# A nanobody against glycine cleavage system H protein

The starting design is a nanobody that rests its three CDR loops and part of its framework against strands and loops of a bacterial glycine cleavage system H protein.

Target sequence: MTNKVIKNLYYTKSDEWLKVEDDMGTVGITDYAQDQLGDIVYLEKIKKGKKLKQGEALTTIESVKAVSDVNTPVSGEVIEVNEKVMEDTSIINKEPYGEGWIAKINIDNKDELKKLMNNQEYSEYRKE

Starting nanobody: EVQLVESGGGLVQAGGSLRLSCVASGINSGLPFAAWYRQPPGNERDWVATIYRGRRYYADSVKGRFTVSRDNAKNTLYLQMNSLEPEDTATYYCWDLSKKIWGQGTLVTVSS

Modelled complex:
Amino acid sequence: MTNKVIKNLYYTKSDEWLKVEDDMGTVGITDYAQDQLGDIVYLEKIKKGKKLKQGEALTTIESVKAVSDVNTPVSGEVIEVNEKVMEDTSIINKEPYGEGWIAKINIDNKDELKKLMNNQEYSEYRKE
Amino acid sequence: EVQLVESGGGLVQAGGSLRLSCVASGINSGLPFAAWYRQPPGNERDWVATIYRGRRYYADSVKGRFTVSRDNAKNTLYLQMNSLEPEDTATYYCWDLSKKIWGQGTLVTVSS
């Protein structure tokens, strides 16, 4: 079984992805992460306007198998939360890179992107 | 101090039934987010079933044969196992997902 990894995203070692558009970053969890977690049953509410530092917990996912933090790939302020996912967490399992995005962040410091992996580095990191 | 203690394992013929119990001590609120796992001999622990706020979830391999349930008054999680197959042979563990605590395990052996 090979989990999907998308080009033109940034990846963390804790299995988050980041799509960067100008100063906005969209955050979700990878296909690998949703596969390891199994059915997601709850996502902790995220407050719009919350300011986070790189690596800090954006939210917590509860699944049938585990409770795990979702860490922000970059420092910034939460400007949008995916309300569809808050109402139906199974979207994360079905479309982790698409409609299963979790939050959008106004990025404070684009230099932090240098600490993240590209798709090839992430694929090598998660080779299992 | 929180402890989970499984019981009810044993030797059973294929097609038979067993009911496992997991008693929680040191918890006043019961086991609202708890799971059963099993570890077949020489293999990794596999998820079996989860109870989450009254909802029940099952691995495909046990759907229709196993039932997870809970008695809050007794702080006890149950796994009713019917139509047992030799492939169900494993040590069964109770897991509290919230407190991240494992029980000691109870051995189930299903003979053909």

Numbering runs sequentially along each chain, not by an antibody scheme. Nanobody Tyr37 and Thr50 hydrogen-bond to the backbone of target Lys65 and Val64, respectively, while nanobody Trp47 lies against both. The nanobody's Tyr52 and Tyr57 cover target Val41, and its Phe33 and Leu97 meet the strands flanking the target's Val64–Lys65 loop.

All structures and binding effects here are inferred by computation, not observed. Each step mutates the nanobody and is compared with the baseline, the best design so far.

## The Val64 loop and its neighbours

Problem: Step 1 changes threonine 50 to phenylalanine in CDR2. The threonine touches target Val64 and bonds to its backbone. What does a ring do here?

Solution: It is predicted to be harmful. No reliable pose emerges; the ring cannot make the hydroxyl's hydrogen bond and may crowd the loop.

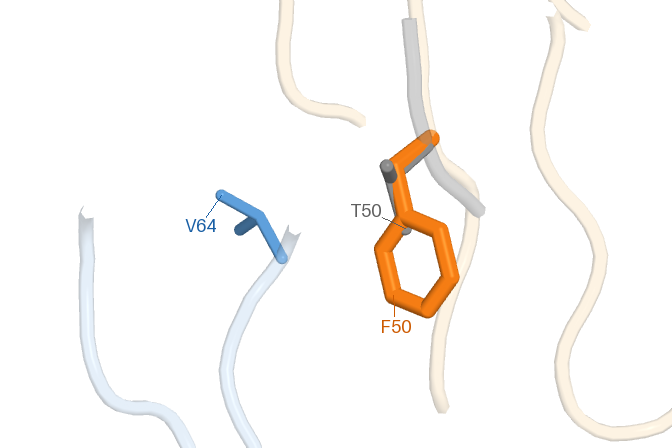
Threonine 50 (gray) to phenylalanine (orange), overlaid on the earlier pose beside target Val64 (blue). Throughout, dashed lines are the polar contacts of just the one model drawn; some don't hold up in repeat predictions, and the text doesn't count them.

Problem: CDR1's Phe33 lies against target Glu62 and Ser63. How does step 2, phenylalanine 33 to methionine, fare?

Solution: By the model, the variant is less likely to bind. Its placement is uncertain. Perhaps methionine gives up the ring's packing without offering good hydrogen bonds in return.

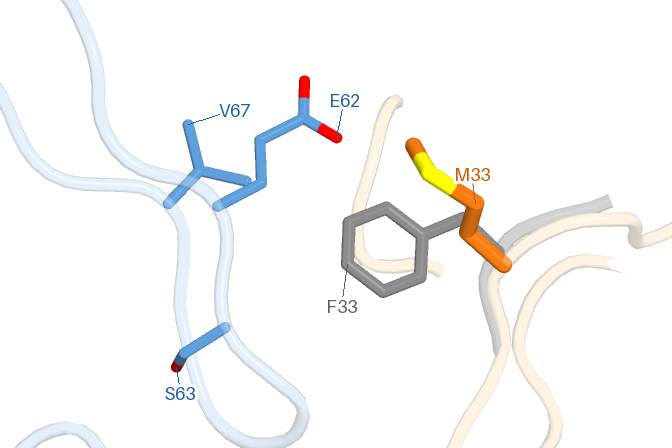
Phenylalanine 33 to methionine, with target Glu62, Ser63 and Val67.

Problem: Step 3 combines phenylalanine 33 to asparagine, tyrosine 52 to phenylalanine and, in CDR3, tryptophan 95 to aspartate. On the target, the first touches Glu62 and Ser63, the second Val41, and the third grazes Lys65. What follows?

Solution: The combination is predicted to be harmful. It yields no dependable contacts, and no single mutation can be blamed.

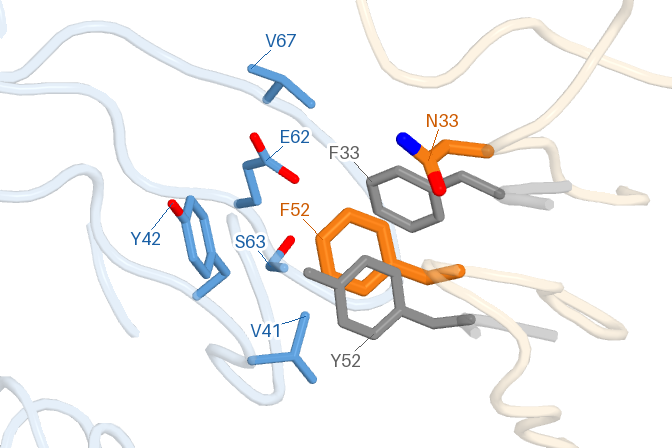
Tyrosine 52 to phenylalanine and phenylalanine 33 to asparagine, with target Val41, Glu62 and Ser63.

Problem: Step 4 tries threonine 50 to glutamine. How does another polar residue do at the bond to target Val64?

Solution: Binding becomes less likely in the model, with no settled pose. Glutamine can hydrogen-bond but may be too long for this spot.

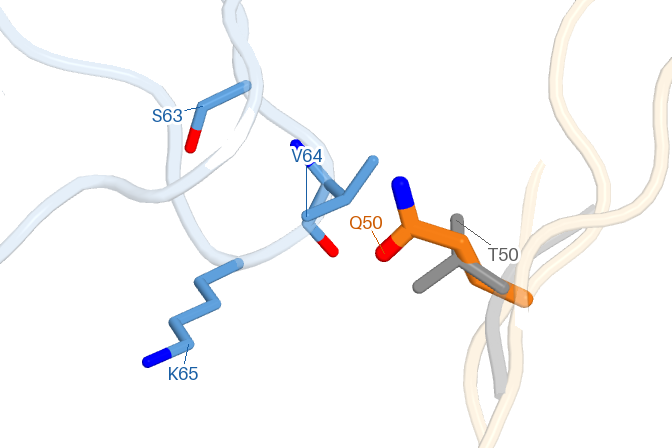
Threonine 50 to glutamine, overlaid on the earlier pose near target Ser63, Val64 and Lys65.

Problem: CDR2's Tyr52 leans on target Val41. What comes of step 5, tyrosine 52 to glutamate?

Solution: This mutation is predicted to be harmful. The new contacts are unclear, but a charged group is probably a poor partner for nonpolar valine.

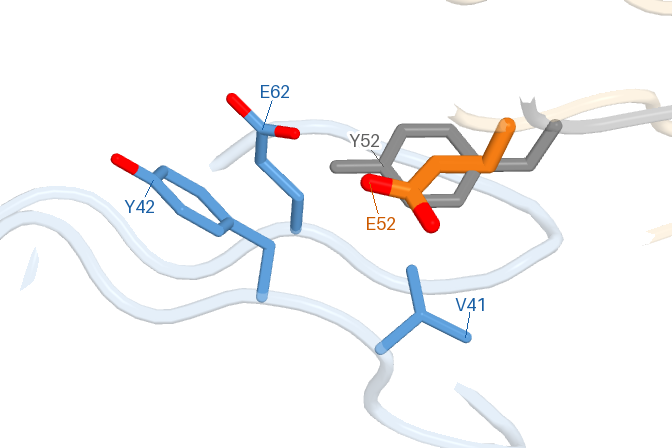
Tyrosine 52 to glutamate, with target Val41, Tyr42 and Glu62.

## CDR2 and CDR3 along the strands

Problem: Step 6 changes threonine 50 to valine at target Val64, leucine 97 to tryptophan at target Lys65 and Ala66, and lysine 100 to methionine where it brushes target Val67. How does this greasier surface do?

Solution: The model finds it less likely to bind and cannot place it firmly. The lost hydroxyl or tryptophan's bulk could be responsible.

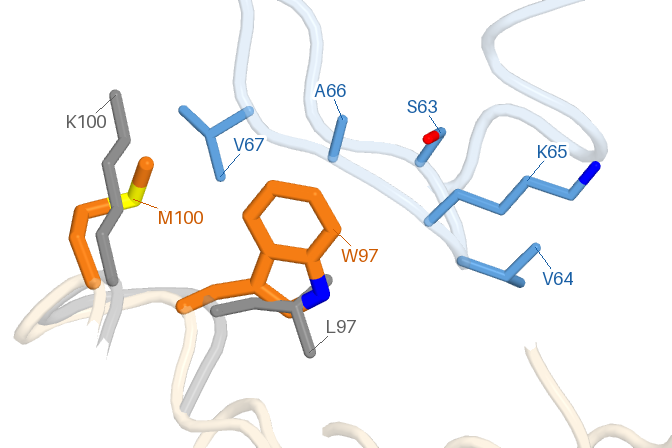
Leucine 97 to tryptophan and lysine 100 to methionine, overlaid on the earlier pose near target Lys65, Ala66 and Val67.

Problem: Step 7 joins threonine 50 to valine, tyrosine 52 to arginine and leucine 97 to lysine. The old residues meet target Val64, Val41 and Lys65–Ala66, respectively. What is the effect?

Solution: The set is predicted to be harmful, and its pose is unresolved. Positive charges may suit these packing sites poorly, especially beside target Lys65.

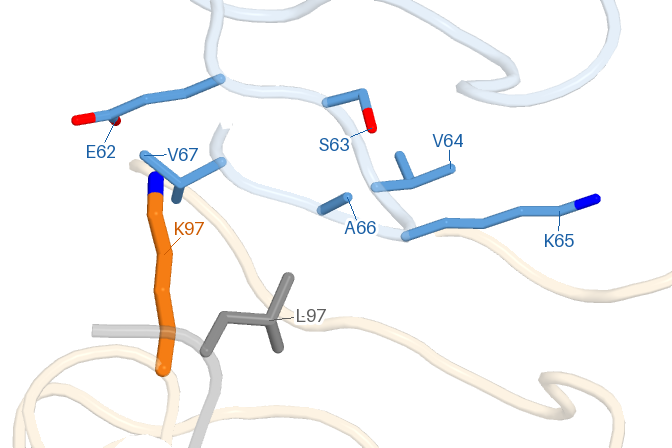
Leucine 97 to lysine, overlaid on the earlier pose along target Glu62 through Val67.

Problem: Step 8 makes threonine 50 to serine at target Val64, tyrosine 57 to lysine over target Val41 and Val64, and lysine 100 to arginine at the edge of target Val67. What happens?

Solution: Binding is less likely, by the model. No clear arrangement appears; losing the ring over both valines is one possible cause.

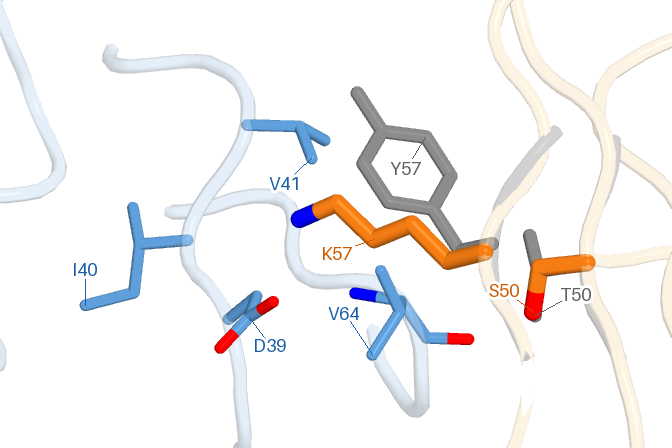
Tyrosine 57 to lysine and threonine 50 to serine, overlaid on the earlier pose near target Asp39, Val41 and Val64.

Problem: Step 9 pairs tyrosine 57 to phenylalanine with serine 98 to arginine. The tyrosine covers target Val41 and Val64, while the CDR3 serine has no steady partner. How does the pair fare?

Solution: It is predicted to be helpful, and both mutations enter the baseline. Phe57 still covers the valines, and Arg98 forms a salt bridge with target Glu62. That charge pairing may explain the gain, though neither mutation is tested alone.

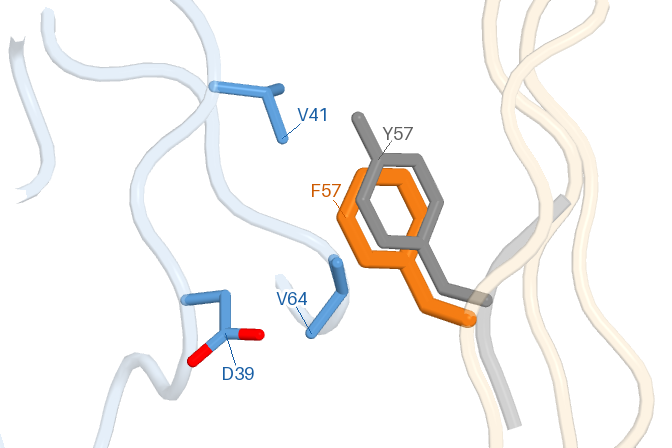
Tyrosine 57 to phenylalanine, with target Asp39, Val41 and Val64.

## CDR1 and CDR2 around Glu62 and Val41

Problem: Step 10 brings phenylalanine 33 to asparagine, glycine 54 to aspartate and leucine 97 to valine. Phe33 now rests on target Glu62, CDR2's Gly54 has no stable contact, and Leu97 touches target Lys65 and Ala66. What results?

Solution: The design is more likely to bind, by the model, and all three mutations carry forward. Asn33 hydrogen-bonds to target Glu62 and the Ser63 backbone, Val97 keeps leucine's partners, and Asp54 stays unengaged. Elsewhere, Phe57 reaches target Asp39, Trp95 bonds to the backbone of target Lys65, and Arg98 settles against target Glu62.

A small amide plausibly suits this polar patch better than a ring. Yet Asn33 also appears in step 3, so the accompanying residues matter.

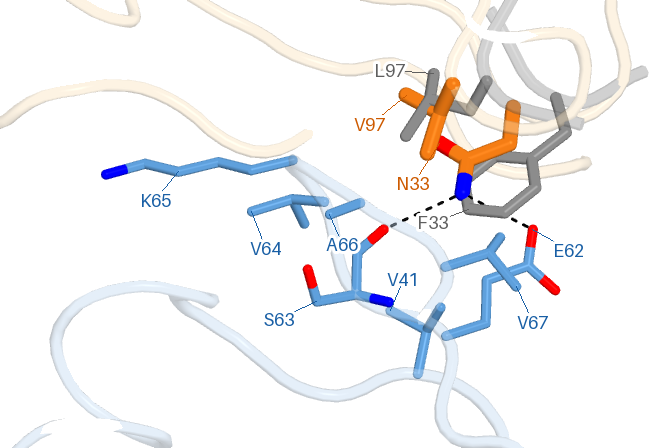
Leucine 97 to valine and phenylalanine 33 to asparagine, with target Val41 and Glu62 through Val67.

Problem: Step 11 changes asparagine 33 to glutamine, tyrosine 52 to serine and phenylalanine 57 to serine. The asparagine bonds to target Glu62 and Ser63, and the rings together cover target Asp39, Val41 and Val64. How does this compare?

Solution: It is predicted to be very harmful, leaving no trustworthy pose. Serines probably leave the valines uncovered, and the longer amide may misalign.

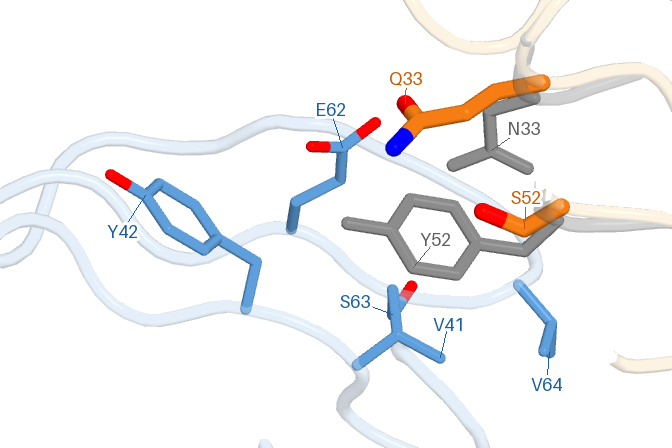
Asparagine 33 to glutamine and tyrosine 52 to serine, overlaid on the earlier pose near target Val41, Glu62 and Ser63.

Problem: What does step 12, tyrosine 52 to valine, do at the contact with target Val41?

Solution: The model makes binding far less likely. Val52 still touches that valine and Arg98 gains target Val67, but Phe57 loses target Asp39. Tyrosine's larger ring may help position its neighbours.

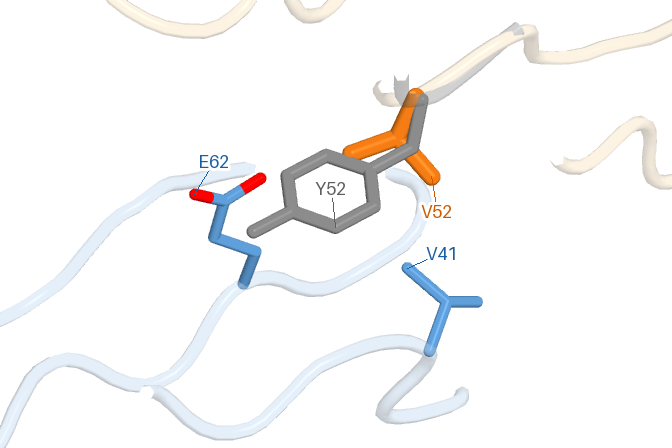
Tyrosine 52 to valine, with the old binder overlaid on the new pose near target Val41 and Glu62.

Problem: Phe57 spans target Asp39, Val41 and Val64. What about step 13, phenylalanine 57 to isoleucine?

Solution: The swap is predicted to be strongly harmful, with no convincing placement. Isoleucine is also nonpolar, so the ring's flat shape and reach probably matter.

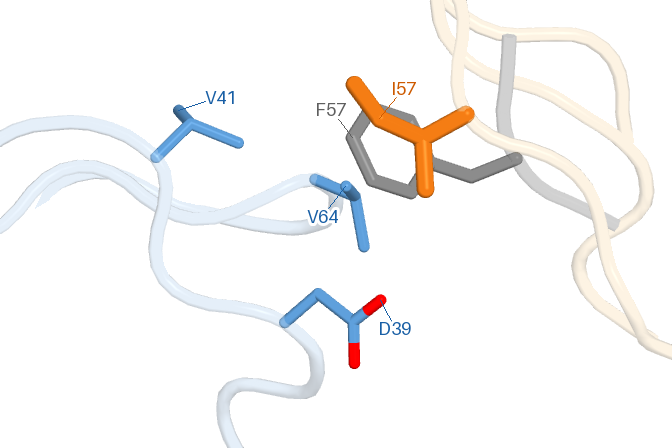
Phenylalanine 57 to isoleucine, with target Asp39, Val41 and Val64.

Problem: Step 14 combines threonine 50 to arginine, tyrosine 52 to leucine and phenylalanine 57 to valine. Together the old residues hold target Asp39, Val41 and Val64. How does this CDR2 do?

Solution: It is much less likely to bind, by the model. Its contacts cannot be assigned, but arginine's bulk and the loss of both rings may contribute.

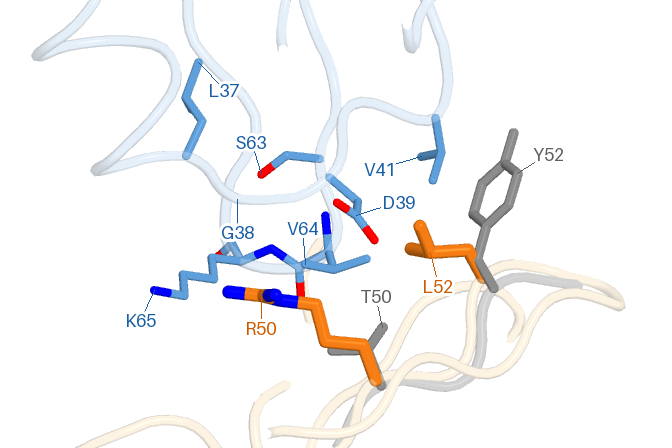
Threonine 50 to arginine and tyrosine 52 to leucine, overlaid on the earlier pose near target Asp39, Val41 and Val64.

Problem: Step 15 makes asparagine 33 to aspartate at the bonds to target Glu62 and Ser63, and phenylalanine 57 to leucine over target Asp39, Val41 and Val64. What follows?

Solution: The pair is predicted to be very harmful, and the pose is indeterminate. Aspartate may repel Glu62, while leucine lacks the ring's flat face.

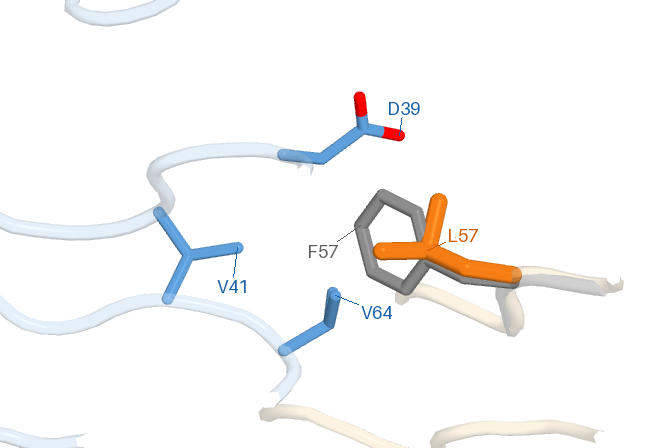
Phenylalanine 57 to leucine, overlaid on the earlier pose near target Asp39, Val41 and Val64.

Problem: CDR1's Ala34 has no lasting contact with the target. What does step 16, alanine 34 to methionine, do?

Solution: It is predicted to be helpful and joins the baseline. Met34 has no steady target contact either, so the contacts do not explain the gain.

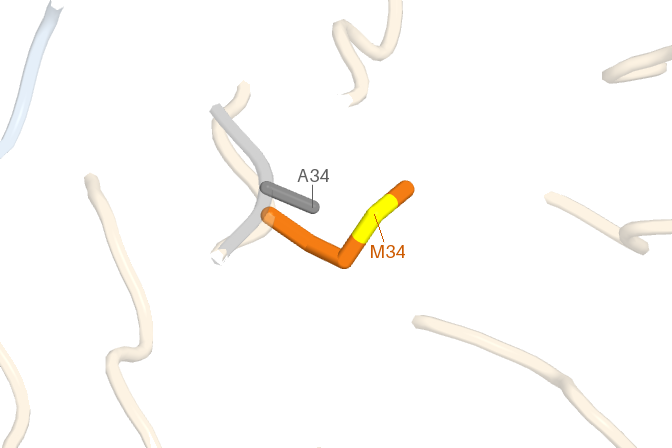
Alanine 34 to methionine, with no target residue close enough to draw.

Problem: Step 17 pairs tyrosine 52 to asparagine with phenylalanine 57 to tryptophan. Both old rings touch target Val41, and Phe57 also meets target Asp39 and Val64. What is the result?

Solution: By the model, binding is far less likely. Both new residues keep their valine contacts, and nanobody Arg53 gains target Tyr42. However, Trp57 misses target Asp39, and target Lys65 loses its packing with Trp47 and its backbone bond to Trp95. The pair may shift the nanobody off that loop.

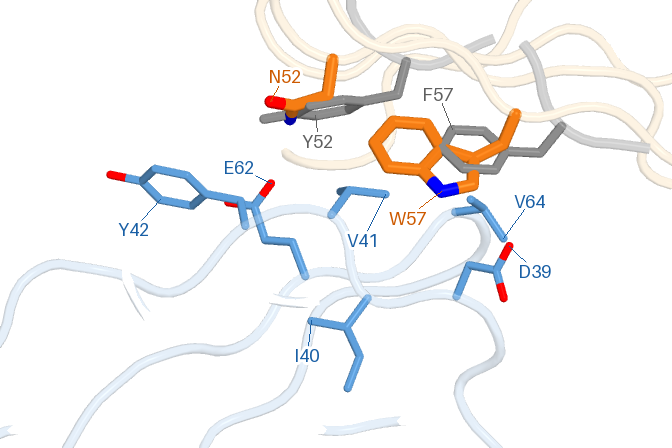
Phenylalanine 57 to tryptophan and tyrosine 52 to asparagine, with target Asp39, Val41, Tyr42 and Val64.

## The whole interface

The best design comes from step 16 and carries Asn33, Met34, Asp54, Phe57, Val97 and Arg98. By the model, it is far more likely to bind than the start, and its interface is confidently predicted.

Final nanobody: EVQLVESGGGLVQAGGSLRLSCVASGINSGLPNMAWYRQPPGNERDWVATIYRDRRFYADSVKGRFTVSRDNAKNTLYLQMNSLEPEDTATYYCWDVRKKIWGQGTLVTVSS

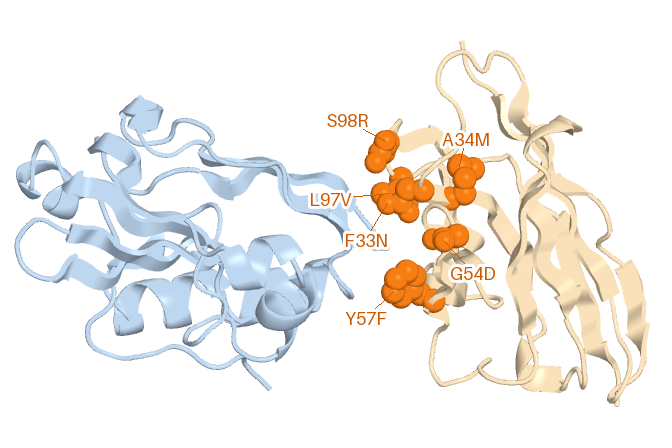
The final complex, with the target pale blue, the nanobody pale orange and the side chains that differ from the start as orange spheres.

The predictions favor aromatic cover for target Val41 and Val64, supplied by nanobody Tyr52 and Phe57. They favor holding the target's Val64–Lys65 backbone with hydrogen bonds from Thr50 and Trp95, with Trp47 and a modest nonpolar residue at 97 packed alongside. At target Glu62, they favor a neutral amide at nanobody position 33 and a positive charge at 98, though both arrive with other mutations. Met34 is also favored, for unexplained reasons.

In the nanobody, the predictions argue against larger residues at 50, glutamate or valine at 52, isoleucine at 57 and methionine at 33. Less directly, the combined mutations warn against aspartate at 33 or 95, tryptophan or lysine at 97, and other replacements for the six-membered ring at 57.